# Nanobody recognition of a bacterial gamma-glutamyl cyclotransferase

Target, a bacterial gamma-glutamyl cyclotransferase: MSGGHFITFAYGSNMPTARLRERCPSAQPIGVAELHGYELRWHKESKDGSGKCDIVQTGQPGASVFGVLYEIANGEKDALDKAEGLGSGYAETEIEVHRGAERLTVKAYIATAIDPTLKPCAWYRALAVAGAKEHGLPANYITRLEAVPTDQDPDQKRHEKNMALIGEVRA

Starting nanobody, numbered sequentially along its chain: QVQLVESGGGLVQPRGSLRLSCAASGFTFSKLSMSWYRQAPGKEREMVSNISVLEGNINYSDSVKGRFTISRDNAKNTVYLHMNSLKPEDTAVYYCNAYVNGREPWGQGTQVTVSS

Here is the predicted structure of the unmutated complex.
Amino acid sequence: MSGGHFITFAYGSNMPTARLRERCPSAQPIGVAELHGYELRWHKESKDGSGKCDIVQTGQPGASVFGVLYEIANGEKDALDKAEGLGSGYAETEIEVHRGAERLTVKAYIATAIDPTLKPCAWYRALAVAGAKEHGLPANYITRLEAVPTDQDPDQKRHEKNMALIGEVRA
Amino acid sequence: QVQLVESGGGLVQPRGSLRLSCAASGFTFSKLSMSWYRQAPGKEREMVSNISVLEGNINYSDSVKGRFTISRDNAKNTVYLHMNSLKPEDTAVYYCNAYVNGREPWGQGTQVTVSS
Repeated sequence: MSGGHFITFAYGSNMPTARLRERCPSAQPIGVAELHGYELRWHKESKDGSGKCDIVQTGQPGASVFGVLYEIANGEKDALDKAEGLGSGYAETEIEVHRGAERLTVKAYIATAIDPTLKPCAWYRALAVAGAKEHGLPANYITRLEAVPTDQDPDQKRHEKNMALIGEVRA
Repeated sequence: QVQLVESGGGLVQPRGSLRLSCAASGFTFSKLSMSWYRQAPGKEREMVSNISVLEGNINYSDSVKGRFTISRDNAKNTVYLHMNSLKPEDTAVYYCNAYVNGREPWGQGTQVTVSS
């Protein structure tokens, strides 16, 4: 497969480096970035009945989404797309983010189907929070992530697997 | 650009019925997640009902379950809200909302008034 890399903006459960490397071993964090004029949502429809992260361009003054820029080998793009359900609830788009004073056009996944009544599972929010802490996203942003209402995942094995990953990141 | 136009609001007596319509244009209608929201005077806008695309789920707020029905007609690019057993607390401006790849267009709203 080809050489070269692409850059993706992770704003949800892929923010922990260990989580993203499960799918993309080459993933390398290259900084925290801010997406202006967007709001983080948890309304992306998924097959497990829970909400997953999305970004919505609202235009509200001061609205921002923070995330982690990852550089990933081009050969791993198909694996990432499959894991994210590209064409099955997410689409890929380009967005302009700010890493300090630097503006970058990068790839991101956005939802194509949503359900505003959904809540994330506790482990899903926990992954987003762990990634935000790992990469040093702003403290007030992390507090807002921690306040998001969640539901317990009825699949206990899935819950335990994902919570174990968080323990590994913290350790 | 997606445009949403609500219609069908009006004055209705308690226990009466009303059908709201939301005509959509500017996108492939069958791929839109569509919602009805309402806002009563002095209150925040609240979700009433949603019809999703991927899983085909239909959701209702607790306050309207069993009384309201959402449906869509893809041939007419229209989503409906059939409202039965109306109560004075259902009085509000009703808004249609869609989700389009990271954007949330809104309609202008239609007034529903349930007399007391």

All structures and binding effects described here are model predictions, not experimental findings.

## CDR3 and its neighbours

The first variant, p.Ser33Tyr + p.Asn101Leu + p.Arg103Gln + p.Glu104Tyr, had a strongly negative predicted effect. In the binder's CDR1, Tyr33 packed against target Ile114 and Pro116 but lost serine's hydrogen bond to the Ile114 backbone. In CDR3, Leu101 only grazed the target, Gln103 hydrogen-bonded to target Gln57, and Tyr104 gave up a salt bridge to target Arg41. The binder shifted and its Asn50 and Asn59 lost their contacts, perhaps displaced by the new rings. The starting design remained the parent.

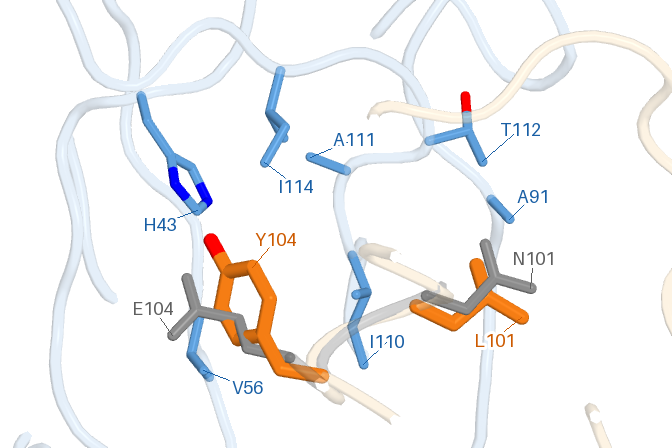
Binder p.Glu104Tyr and p.Asn101Leu near target Val56, Ile110 and Ile114, with old side chains gray, new ones orange and target residues blue. Only one of the repeated predictions is pictured each time, with dashes for its possible hydrogen bonds; the text goes by what most predictions agree on, which may be fewer bonds.

For p.Asn50Arg + p.Gly102Phe, the predicted effect was also strongly negative. In the parent, binder Asn50 in CDR2 rested on target Pro116, and Gly102 made a backbone-to-backbone hydrogen bond with target Gln57. Both swaps added bulk, but the variant had no reliable pose to show whether either crowded the interface.

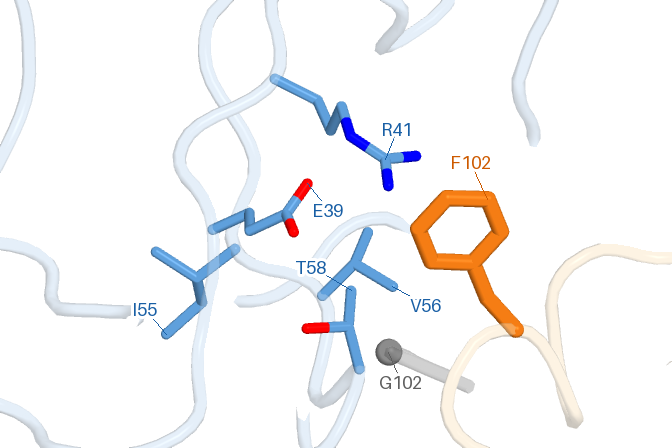
Binder p.Gly102Phe laid onto the parent's pose, near target Arg41, Ile55 and Val56.

With p.Ser35Ile + p.Glu55Tyr + p.Tyr99Lys + p.Gly102His, the predicted effect was positive, and this variant became the parent. Binder Lys99 replaced tyrosine's hydrogen bond to target Asp54 with a salt bridge, while still bonding to the target's Ala111 backbone. Binder His102 kept the backbone bond to target Gln57, and its polar ring packed on target Tyr38, Thr93 and Ile110, hydrogen-bonding to the first two.

In CDR2, binder Tyr55 lay along target Glu45, Ser46 and Lys47 and added a bond to the Lys47 backbone, where glutamate had offered only a backbone bond to Glu45. Binder Ile35 packed on target Pro116, which serine had scarcely reached. Any of the four swaps could have contributed.

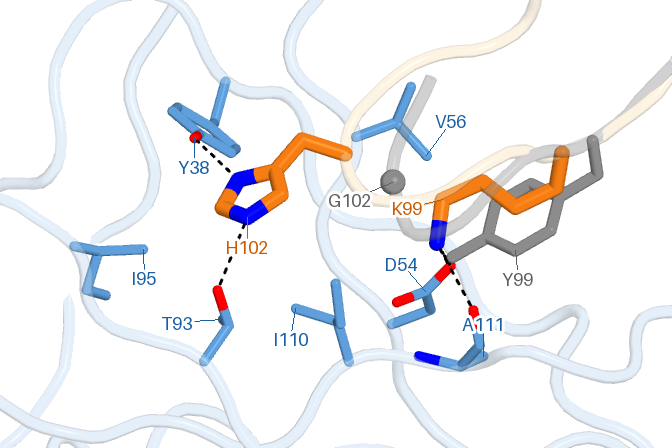
Binder p.Tyr99Lys and p.Gly102His among target Tyr38, Asp54, Thr93 and Ile110.

The predicted effect of p.Ser33Gly + p.Asn101Phe was positive, and both swaps were carried into the new parent. Binder Phe101 packed on target Thr93 and Ile110, a largely nonpolar patch on the strands that asparagine had left mostly uncovered, and binder Lys99 gained packing against target Asp54. Gly33 surrendered serine's contacts with target Ile114, so that hydrogen bond appeared dispensable.

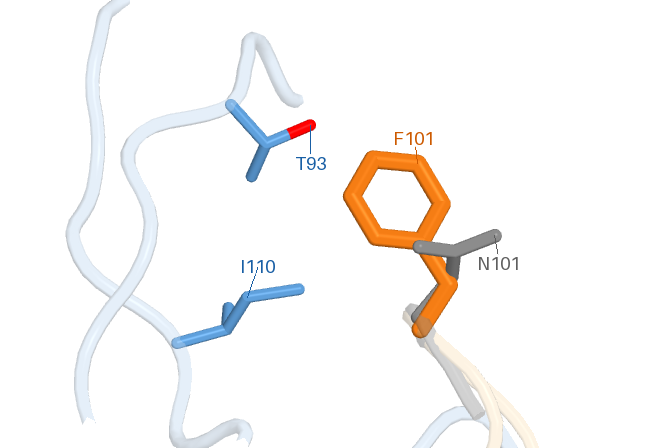
Binder p.Asn101Phe beside target Thr93 and Ile110.

## CDR2 and the target's loops

The variant p.Ser52Gly + p.Leu54Ile + p.Tyr55Lys + p.Arg103Tyr had a negative predicted effect and was set aside. Binder Gly52 lacked the hydroxyl that had bonded to target Glu45, and Lys55 kept only its backbone bond to that residue, losing tyrosine's broad contact with the loop. Binder Ile54 traded target Ser88 for Lys47, while Tyr103 packed on target Gln57 without arginine's hydrogen bond. A thinner hold on the target's Glu45 loop may explain the decline.

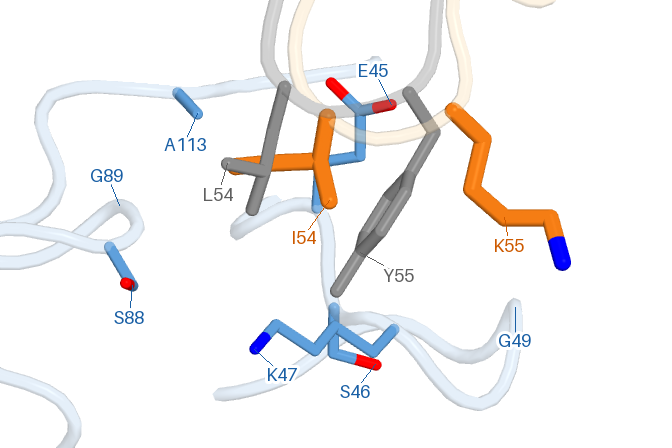
Binder p.Leu54Ile and p.Tyr55Lys near target Glu45, Ser46, Lys47 and Ala113.

A strongly negative predicted effect followed p.Leu54Lys + p.Asn57Asp. Binder Lys54 hydrogen-bonded to target Ser88 but lost leucine's packing and backbone bond with target Glu45. Binder Asn57 had only brushed target Glu45 and Asp115, and aspartate made no lasting contact, plausibly because these acids repelled it.

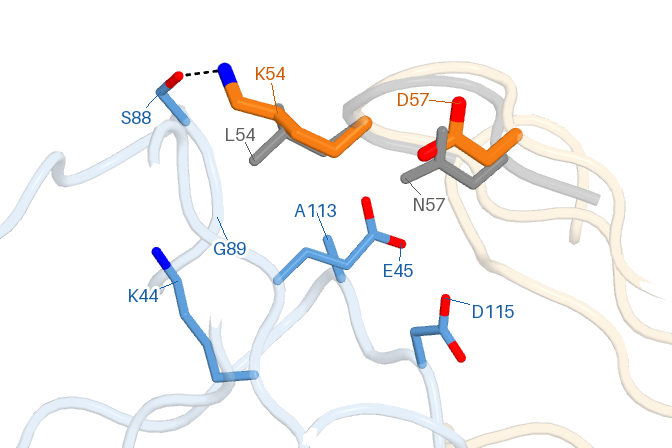
Binder p.Leu54Lys and p.Asn57Asp near target Glu45, Ser88 and Asp115.

For p.Ser52Trp + p.Leu54Gln + p.Lys99Trp + p.His102Leu, the predicted effect was strongly negative, and the model could not place the binder with confidence. Tryptophan could not reproduce binder Lys99's salt bridge to target Asp54, nor leucine the side-chain hydrogen bonds of binder His102. Both CDR2 swaps also altered residues holding target Glu45, leaving several possible causes.

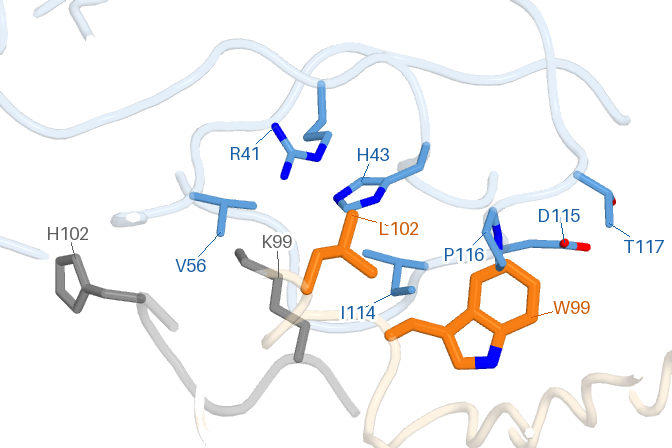
Binder p.Lys99Trp and p.His102Leu laid onto the parent's pose, near target Arg41, His43, Val56 and Ile114.

The pair p.Tyr55Gly + p.His102Gly gave a strongly negative predicted effect, with no dependable pose. It removed the binder rings that had covered the target's Glu45 loop and its Tyr38, Thr93 and Ile110 patch. Glycine at binder position 102 had allowed a pose in the starting design, so the result may reflect losing both rings or making CDR2 more flexible.

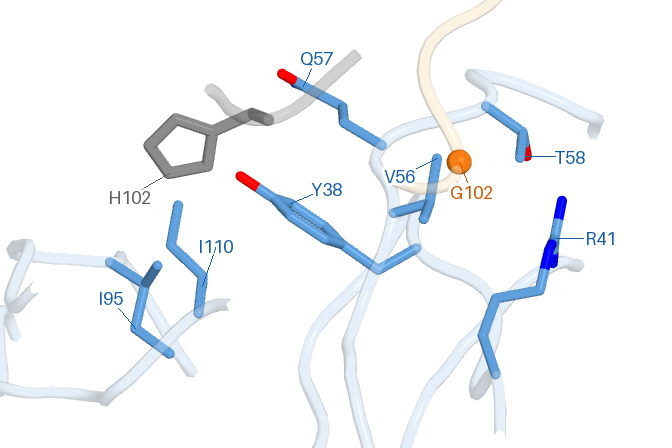
Binder p.His102Gly laid onto the parent's pose, near target Tyr38, Gln57 and Ile110.

With p.Ile35Val + p.Ser52Thr, the predicted effect was strongly negative. Binder Val35, one carbon shorter, no longer reached target Pro116, and binder Asn50 lost its packing there too. Binder Thr52 kept the hydrogen bond to target Glu45 and added packing. Uncovering the proline was a plausible cost, although the contacts hardly explained its size.

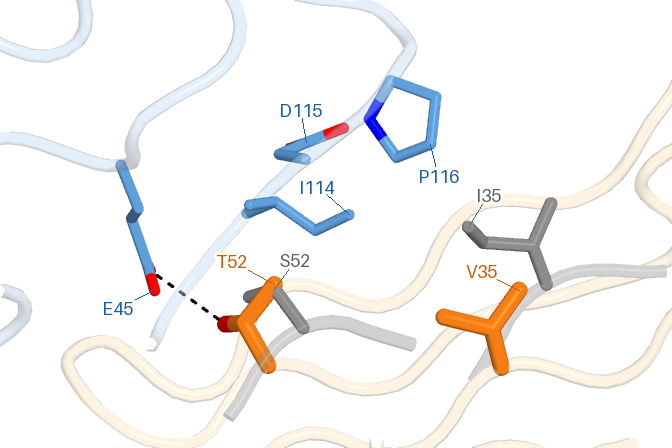
Binder p.Ser52Thr and p.Ile35Val near target Glu45, Ile114 and Pro116.

The predicted effect of p.Tyr55Val + p.Asn57Ala + p.Asn59Asp + p.His102Phe was strongly negative, and the binding geometry was uncertain. Binder Asn59 had hydrogen-bonded to target Asp115 and Thr117, so aspartate would have set one acid beside another. Valine offered less surface than binder Tyr55, and phenylalanine lacked the ring nitrogens with which binder His102 could bond to target hydroxyls.

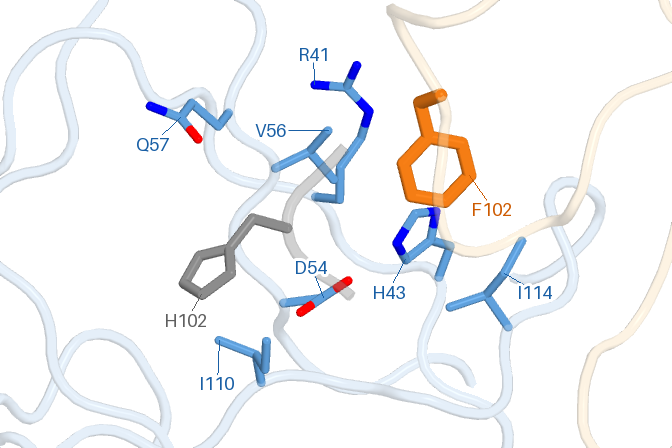
Binder p.His102Phe laid onto the parent's pose, near target Arg41, Asp54, Val56 and Gln57.

## Contacts across the three CDRs

For p.Leu32Asn + p.Asn57Arg + p.Phe101His + p.Glu104Gln, the predicted effect was roughly neutral, and the parent was retained. Binder Arg57 gained a salt bridge to target Glu45. Meanwhile, binder Gln104 lost the bridge to target Arg41, and His101 lost phenylalanine's packing on target Thr93 and Ile110. Binder position 32, in CDR1, still only skimmed target Thr112. The new charge pair may have offset the losses.

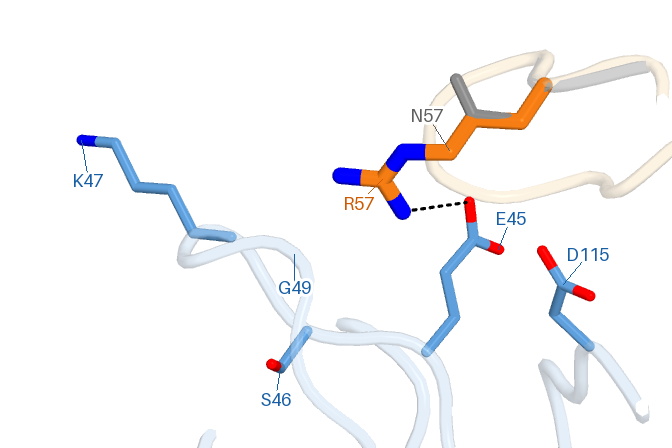
Binder p.Asn57Arg near target Glu45, Lys47 and Asp115.

The variant p.Leu32Phe + p.Leu54Ile produced a strongly negative predicted effect and no trustworthy pose. Binder Leu32 had made little contact, whereas Leu54 had packed on target Glu45, Ser88 and Ala113. Isoleucine had kept a pose earlier, which cast some suspicion on the bulky Phe32, but neither swap was tested alone.

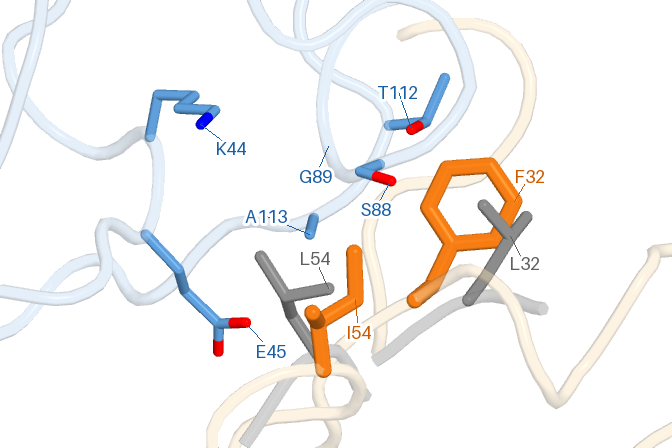
Binder p.Leu54Ile and p.Leu32Phe near target Glu45, Ser88, Thr112 and Ala113.

With p.Asn57Lys + p.Arg103Glu, the predicted effect was negative. Binder Lys57 stayed at the fringe of target Asp115 and Leu118 without forming arginine's salt bridge, so positive charge alone seemed insufficient there. Binder Glu103 lost the hydrogen bond and packing with target Gln57, and binder Lys99 lost its packing on target Asp54.

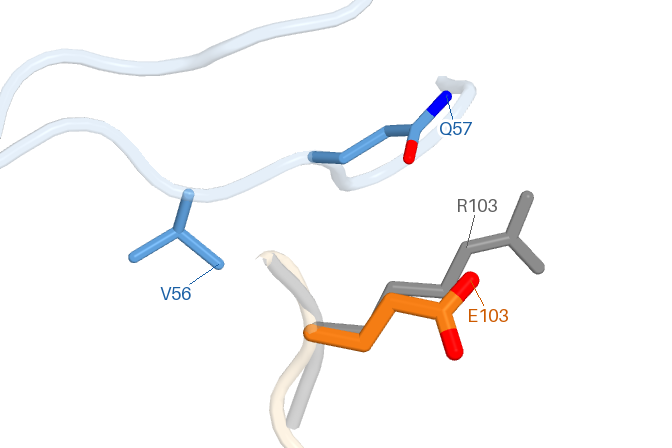
Binder p.Arg103Glu beside target Val56 and Gln57.

A strongly negative predicted effect accompanied p.Ser52Glu + p.Phe101Val, which yielded no reliable complex. Glutamate at binder position 52 would have faced target Glu45, replacing a hydrogen bond with likely repulsion. Valine offered less cover for target Thr93 and Ile110, although designs with little packing from binder position 101 had kept a pose before.

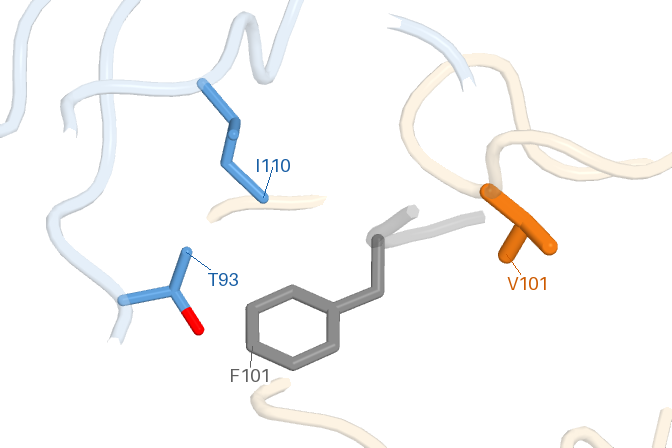
Binder p.Phe101Val beside target Thr93 and Ile110.

For p.Asn50Thr + p.Val53Leu + p.Tyr55Gly + p.His102Gly, the predicted effect was strongly negative, again without a settled pose. The first two swaps altered binder residues that had touched target Asp115, Pro116 and Ala113. The two glycines had already been enough to lose the pose, so little could be learned about the others.

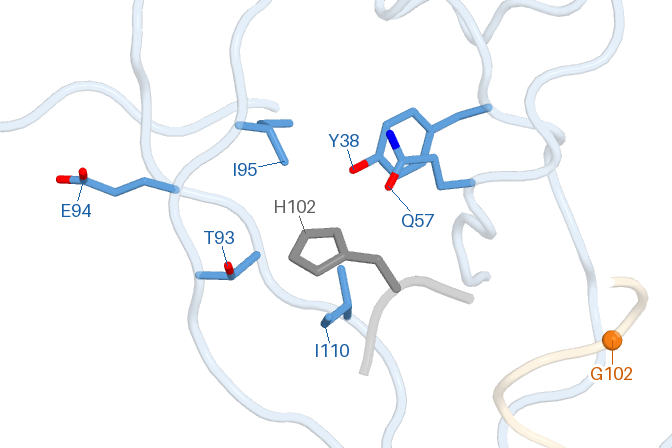
Binder p.His102Gly laid onto the parent's pose, near target Tyr38, Gln57, Thr93 and Ile110.

## What the target wants from a binder

The best design carried p.Ser33Gly + p.Ser35Ile + p.Glu55Tyr + p.Tyr99Lys + p.Asn101Phe + p.Gly102His. It had a confidently modelled interface and was predicted to be far better than the start.

Its sequence: QVQLVESGGGLVQPRGSLRLSCAASGFTFSKLGMIWYRQAPGKEREMVSNISVLYGNINYSDSVKGRFTISRDNAKNTVYLHMNSLKPEDTAVYYCNAKVFHREPWGQGTQVTVSS

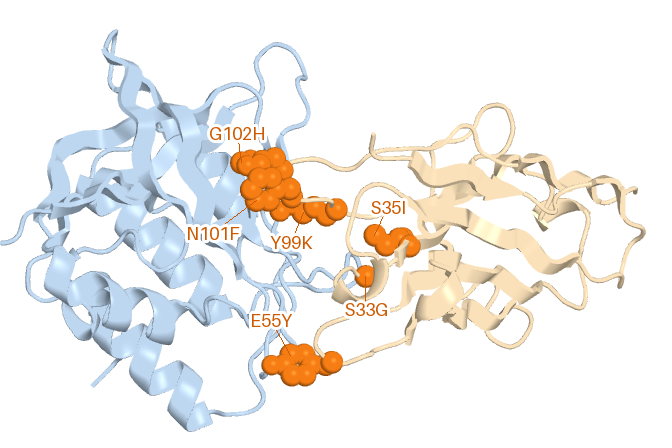
The whole final complex, with the target pale blue, the binder pale orange and side chains that differ from the start as orange spheres.

On the target's strands, the predictions favored a CDR3 with a positive Lys99 against target Asp54, an aromatic Phe101 over target Thr93 and Ile110, and a hydrogen-bonding ring, His102, against target Tyr38 and Thr93. Binder Arg103 held target Gln57 and Glu104 paired with target Arg41, although Glu104 and Phe101 were replaceable in a variant that also carried Arg57.

Along the target's Glu45 loop, they favored the binder's small, polar Ser52, aliphatic Leu54 and broad Tyr55 ring. Around target Asp115, Pro116 and Thr117, they favored nonpolar Ile35 and the neutral amides of Asn50 and Asn59.

Because swaps always came in groups, these preferences remain inferences. The predictions argued against acidic side chains facing target Glu45 or Asp115, large residues at binder positions 32, 33, 50 and 52, and removing the rings at binder positions 55 and 102 together.